# Mutating a minibinder against TsaE

The target is the bacterial tRNA threonylcarbamoyladenosine biosynthesis protein TsaE: MGEKHDIELATGGEQETREVGERLGRVLQRGDVVLLSGDLGTGKTCLVQGIGRGLECQAPVTSPSFVLMNEYDGRERLFHVDLYRMEDVEELDELGLWDYPEQGILVIEWPERGAELLPGDGLVIELRYGDFDRQRRLRFLPRGPRGAALVEALGVA

The starting binder has 63 residues: PIVTVKGRRLRIELTKEEFAVLIRYLEANRGRQPVQTDEGLKPFRPLKVGYEPYRIIIYGIQL

Modelled complex:
């Protein structure tokens, strides 16, 4: 029963990374938390753009350039957090970050800046540069039953 | 724009047109944005943007 369902995928460019995100967005449910780690340029925001498409969000997902969080309406509410430019842990406390899964789907870029431990179920995705120009590698690390279900859905679809 | 203040929390409601005009200023002044309130001009750190069909809402804290 407890067999781990790690998936590692390679993408050949931004559009393919966005397509992986779209598949994930179609299966995400309220309560889900996704943590996205990886260096600049590995495609974290492209992946979230895809998630937004899979959720049929009413506005295109963009990087939260002057805030920590952008909120979108779709099949579920999407809370897209980017901690790269977090200036103070008080900002994170004021957001009330871990209250958002009750309201929708929480996706966090740069979780190592202050949100690196999932409080429960969820999915960690590690993005890195691949072997070829524009290639990226995405490693899916599930946590708990929801994380396992998400990885399984991506593998079957 | 409509500004609402509760304690240290500020909420700024904008039309899409207002947001389009202000977006570059907001980006340039992250974390220390002054905002006119009923109590005068206060420094403001935007933390979250909500994209709704007919309006855009910015939430933040007063520094």
């Amino acid at each position: 029963m407890g067999e781990k369902h790690d998936i590692e995928l390679a993408t050949g460019g931004e559009q393919e990374t966005r397509e992986v995100g779209e598949r994930l967005g179609r299966v995400l449910q309220r309560g889900d938390v996704v943590l996205l780690s990886g260096d600049l340029g590995t495609g974290k925001t492209c992946l979230v753009q895809g998630i937004g498409r899979g959720l049929e969000c009413q506005a295109p997902v963009t990087s939260p350039s002057f805030v920590l969080m952008n909120e979108y309406d779709g099949r579920e509410r999407l809370f897209h957090v980017d901690l790269y430019r977090m200036e103070d842990v008080e900002e994170l406390d004021e957001l009330g970050l871990w209250d958002y899964p009750e309201q929708g789907i929480l996706v966090i870029e740069w979780p190592e800046r202050g949100a690196e431990l999932l409080p429960g179920d969820g999915l960690v995705i590690e993005l890195r540069y691949g072997d070829f120009d524009r290639q990226r590698r995405l490693r899916f690390l599930p946590r708990g039953p929801r994380g396992a279900a998400l990885v399984e859905a991506l593998g079957v679809a | 724009p409509i500004v609402t203040v509760k304690g240290r929390r500020l909420r700024i409601e904008l039309t899409k047109e207002e947001f389009a005009v202000l977006i570059r200023y907001l980006e340039a002044n992250r974390g220390r944005q002054p905002v006119q309130t009923d109590e005068g001009l206060k420094p403001f750190r935007p933390l979250k943007v909500g994209y709704e069909p007919y309006r855009i809402i910015i939430y933040g804290i007063q520094l």

The binder's fourth strand pairs with the backbone of target Leu68, Met69 and Glu71. Beside this pairing, target Phe66 rests against the binder's helix, while target Glu87, Glu91 and Glu94 form an acidic patch facing several binder arginines. Every structure and binding outcome here comes from computation, with nothing measured.

Each design mutates the reference, meaning the best binder so far.

## 1. G50K

Would you expect G50K to help this binder engage the target? Yes, it is predicted to help greatly. Binder Gly50, in the pairing strand, only grazes target Glu71. Lysine lies against that glutamate and forms a salt bridge with it, which probably outweighs repulsion from nearby target Arg77. This design becomes the reference.

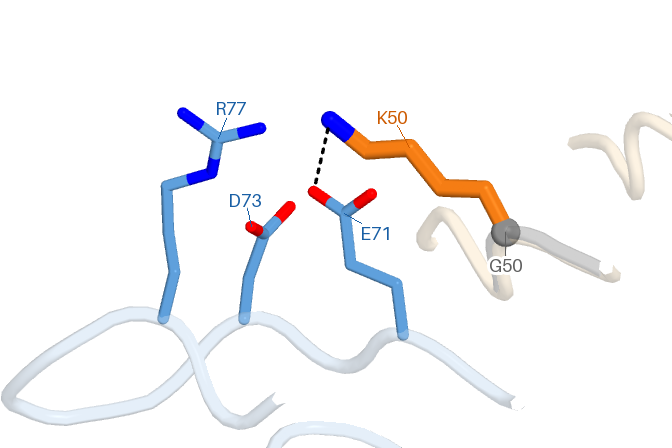
G50K near target Glu71, Asp73 and Arg77, with the old side chain gray, the new one orange and target residues blue. Each close-up shows one of several predicted models, with close polar atoms joined by dashes; the text counts only contacts that most of the models share.

## 2. R45I

Does the R45I variant hold on to the target more tightly? Seemingly not; its predicted grip stays similar. In the pairing strand, binder Arg45 forms salt bridges with target Glu87 and Glu91 and hydrogen-bonds to the target's Phe66 backbone. Isoleucine gives these up, so they appear dispensable in this setting. The reference keeps arginine.

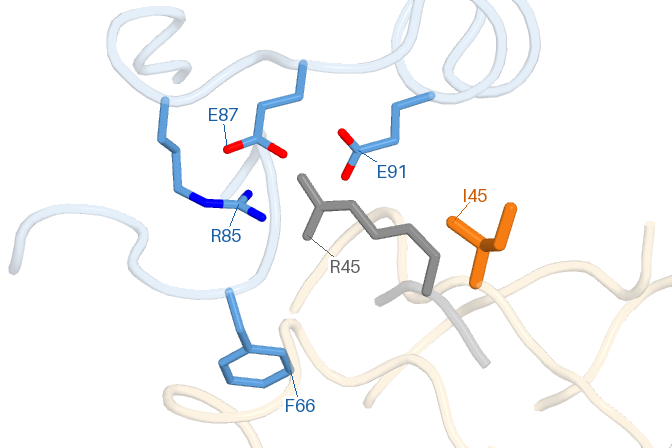
R45I beside target Phe66, Arg85, Glu87 and Glu91.

## 3. K48I

Does binding survive K48I intact? No, it is predicted to weaken. Binder Lys48 lies against target Met69, pairs with target Glu71 and hydrogen-bonds to target Tyr100. Isoleucine keeps the Met69 contact and reaches target Leu95, but this extra packing apparently cannot replace the polar interactions. Lysine stays.

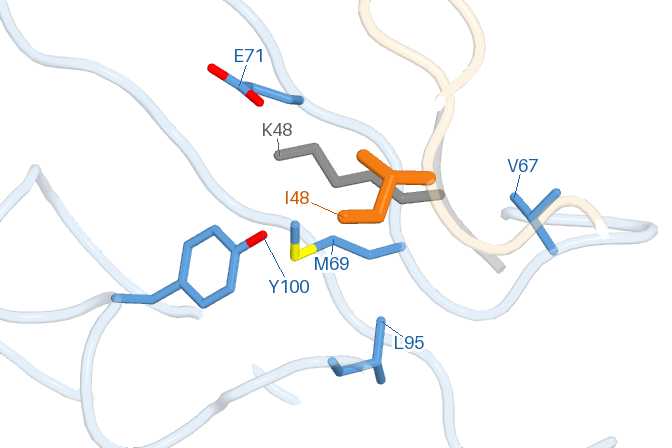
K48I among target Met69, Glu71, Leu95 and Tyr100.

## 4. R9A

What is your verdict on R9A: a help, a hindrance, or neither? Neither, according to the prediction. Arg9, on the binder's second strand, engages both the charge and the backbone of target Glu94. Alanine makes no lasting contact, suggesting that these links add little overall. The reference stands.

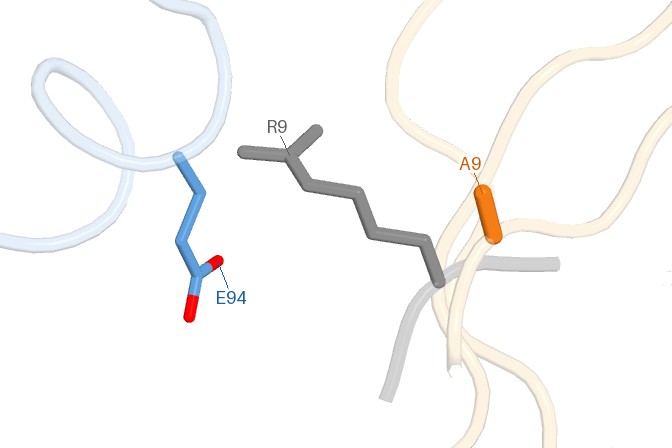
R9A beside target Glu94.

## 5. V49N

Does V49N raise, lower or preserve binding? It lowers predicted binding sharply. Binder Val49 sits midway along the pairing strand, nestling against target Phe66 and Val67 while its backbone bonds to target Met69 and Glu71. The variant cannot be placed reliably, so its contacts are unknown, but a polar amide plausibly suits this hydrophobic spot poorly. Valine stays.

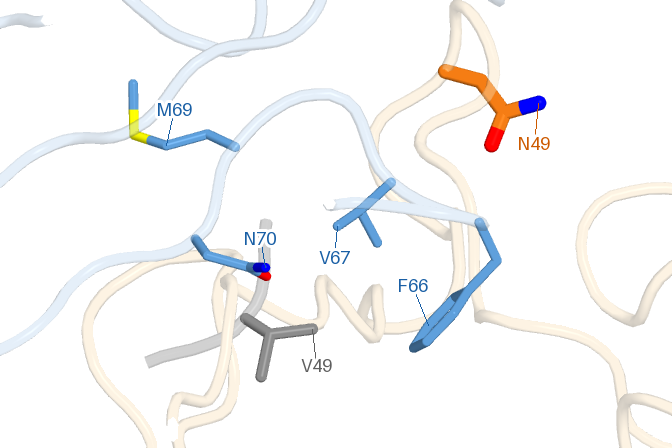
V49N laid onto the reference pose, near target Phe66, Val67 and Met69.

## 6. R8E

Is R8E affinity-enhancing, affinity-reducing or affinity-neutral? Affinity-neutral, as modelled. Reversing this binder loop charge removes a salt bridge to target Glu94. Binder Arg45 switches to that residue from target Glu87 and Glu91, hinting that the acidic patch accepts alternative pairings. The mutation is not kept.

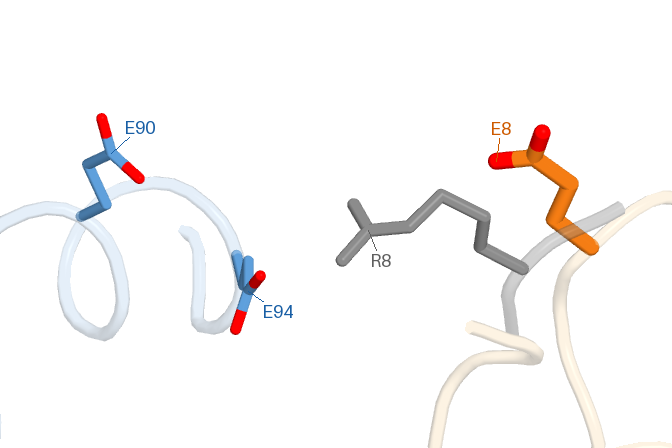
R8E near target Glu90 and Glu94.

## 7. P46A

Would you expect P46A to help the binder engage? Yes, the predicted gain is large. Binder Pro46 touches target Phe66 and Val67, whereas alanine touches only Phe66, so these contacts do not explain the gain. Proline restricts the backbone and lacks an amide hydrogen, and replacing it may let the pairing strand settle better. This design becomes the reference, retaining Lys50.

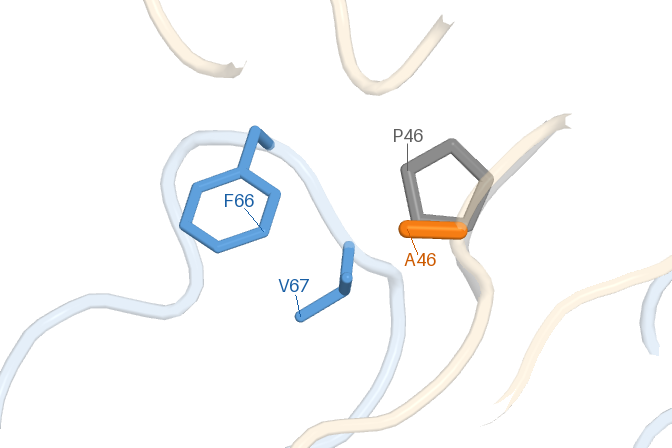
P46A beside target Phe66 and Val67.

## 8. R45N

Does the R45N variant hold on more tightly? Seemingly not; its predicted grip loosens greatly. Binder Asn45 rests on target Phe66, the salt bridges to target Glu87 and Glu91 disappear, and the binder shifts position. Isoleucine loses those bridges harmlessly in design 2, so charge loss alone is an incomplete explanation. The shift may matter, as may having alanine next door. Arginine stays.

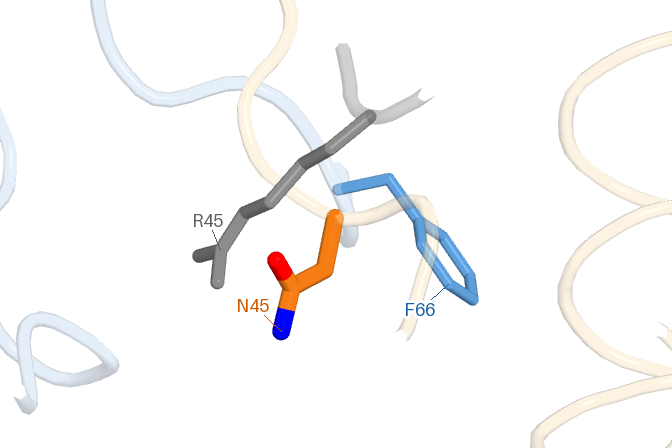
R45N near target Phe66, with the old binder laid onto the new pose.

## 9. V49R

Does binding survive V49R intact? No, it is predicted to weaken severely. As with asparagine, no dependable pose emerges. A long, charged side chain probably fits badly where binder Val49 meets target Phe66 and Val67. The reference is unchanged.

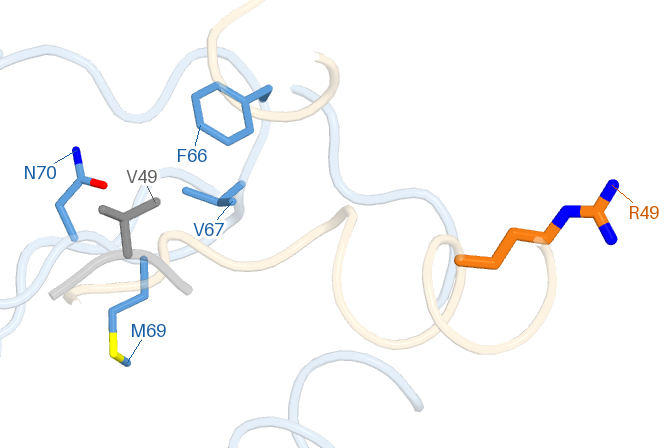
V49R laid onto the reference pose, near target Phe66, Val67 and Met69.

## 10. I23S/A46M

Is I23S/A46M a help, a hindrance, or neither? A help to predicted binding. Binder positions 23, in the helix, and 46, in the pairing strand, both touch target Phe66 before and after. Flexible methionine may cover the ring better while the smaller serine makes room, but neither mutation is tested alone, so the credit belongs to the pair. Both enter the reference.

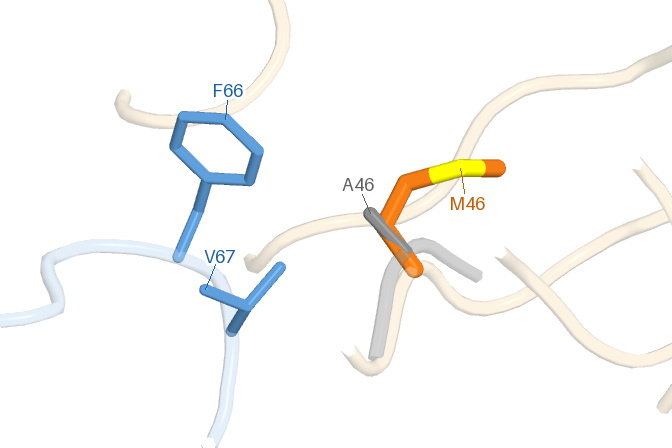
A46M beside target Phe66 and Val67.

## 11. M46E

Does M46E raise, lower or preserve binding? It lowers computed binding substantially. Binder residue 46 loses its contact with target Phe66 and brings a negative charge close to target Glu91 and Glu94. Lost hydrophobic packing and repulsion probably both contribute. Methionine stays.

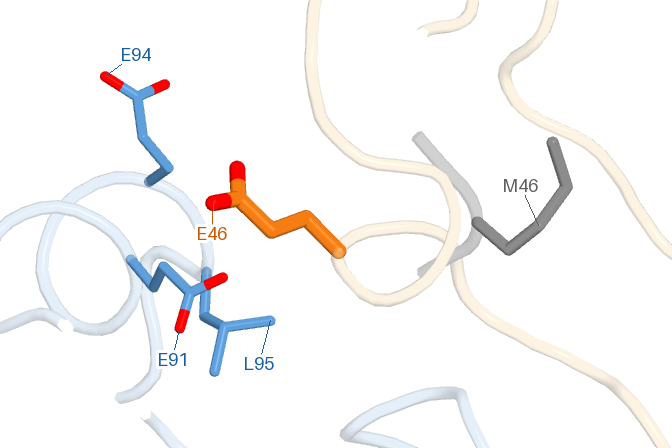
M46E near target Glu91, Glu94 and Leu95, with the old binder laid onto the new pose.

## 12. R30K/R45K

How would you categorise R30K/R45K: enhancing, reducing or neutral? Neutral for predicted affinity. In a binder loop, Lys30 loses arginine's salt bridge to target Glu87, while binder Lys45 keeps the bridges to target Glu87 and Glu91. Neither position seems to need arginine specifically. The reference stands.

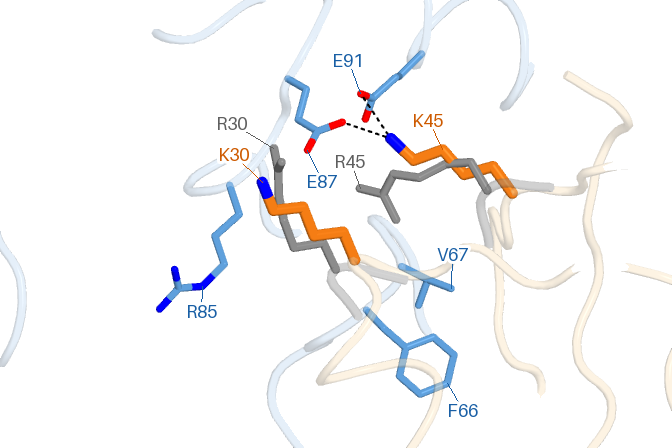
R30K/R45K near target Phe66, Arg85, Glu87 and Glu91.

## 13. R30A/Y51F

Would you expect R30A/Y51F to help engagement? No, modelled engagement seems unaffected. Binder Ala30 gives up the salt bridge to target Glu87, again suggesting that this link is optional. In the pairing strand, binder Phe51 lies against target Asn70 and Tyr72 just as tyrosine does. Neither mutation is kept.

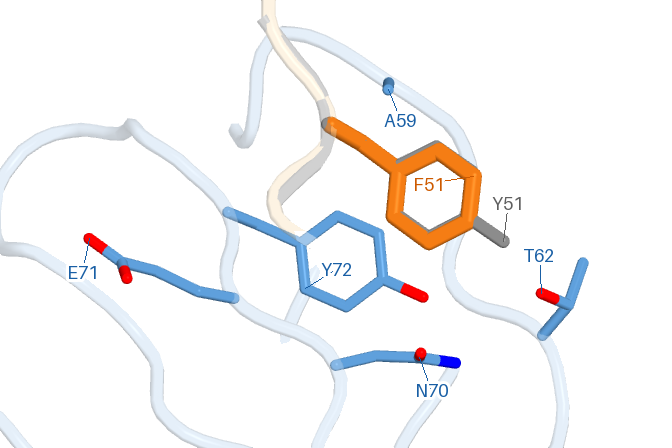
Y51F, from R30A/Y51F, beside target Asn70, Glu71 and Tyr72.

## 14. Y51F

Does Y51F alone make the binder hold on more tightly? Seemingly not; its computed grip stays similar. The ring still meets target Asn70 and Tyr72, and the backbone still bonds to target Glu71. The hydroxyl of binder Tyr51 therefore appears to contribute little. The reference is unchanged.

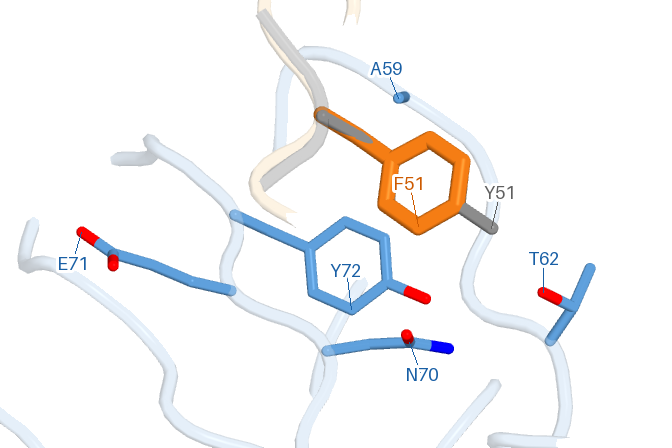
Y51F among target Ala59, Thr62, Asn70, Glu71 and Tyr72.

## 15. E27K

Does binding survive E27K intact? Yes, it is predicted to remain intact. On the binder's helix, lysine loses glutamate's hydrogen bond to target Ser65 but still leans against target Ser65 and Phe66. Packing may matter more here than the sign of the charge. Glutamate stays.

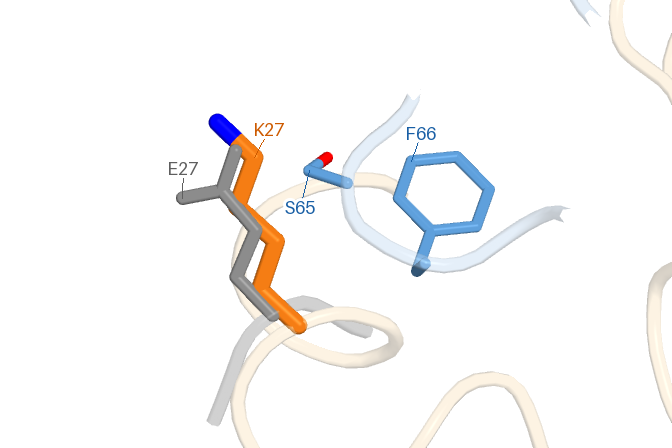
E27K beside target Ser65 and Phe66.

## 16. P53V

What is your verdict on P53V: help, hindrance, or neither? Neither, really, in the prediction. Proline and valine at this binder loop position both touch target Gln58, and either small nonpolar side chain seems adequate. Proline stays.

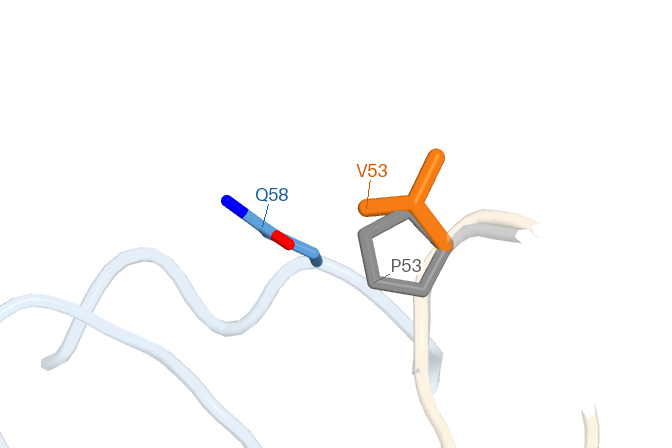
P53V beside target Gln58.

## 17. V49Y

Does V49Y raise, lower or preserve binding? It lowers predicted binding greatly. Tyrosine keeps valine's backbone bonds and its contacts with target Phe66 and Val67. However, binder Phe19 and Met46 both lose touch with Phe66, suggesting that the bulky ring disrupts its neighbours' packing. Valine stays.

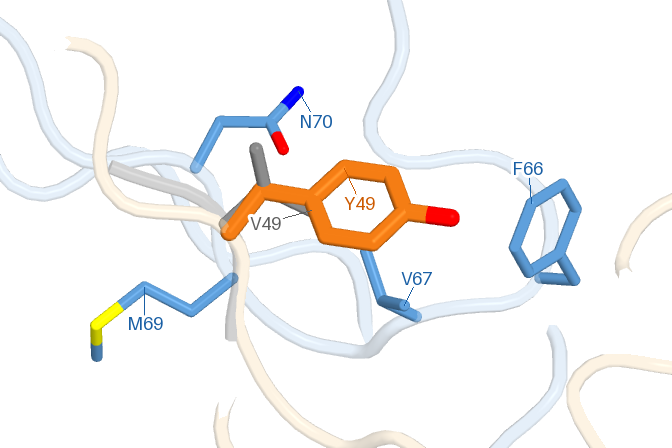
V49Y among target Phe66, Val67, Met69 and Asn70.

## What TsaE wants from a binder

The best overall is design 10, which carries I23S/P46M/G50K relative to the start and is predicted to bind far better, with a confidently modelled interface.

Its sequence is: PIVTVKGRRLRIELTKEEFAVLSRYLEANRGRQPVQTDEGLKPFRMLKVKYEPYRIIIYGIQL

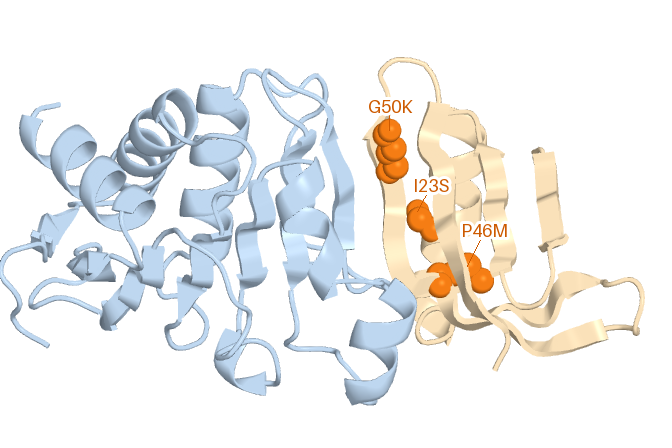
The final complex, with the target pale blue, the binder pale orange and the side chains changed by I23S/P46M/G50K as orange spheres.

The predictions favor a binder strand paired with target Leu68, Met69 and Glu71, together with close packing around target Phe66. Keep compact, hydrophobic valine at binder position 49. At binder position 46, alanine is preferred to proline, and methionine combined with Ser23 does better still. Lysines at binder positions 48 and 50 suit target Glu71, while either tyrosine or phenylalanine serves at 51.

The same predictions argue against polar, charged or bulky replacements at binder position 49, glutamate at 46, isoleucine at 48 and asparagine at 45, where arginine or lysine works. Binder positions 8, 9, 27, 30 and 53 tolerate the substitutions tried and appear to offer more freedom.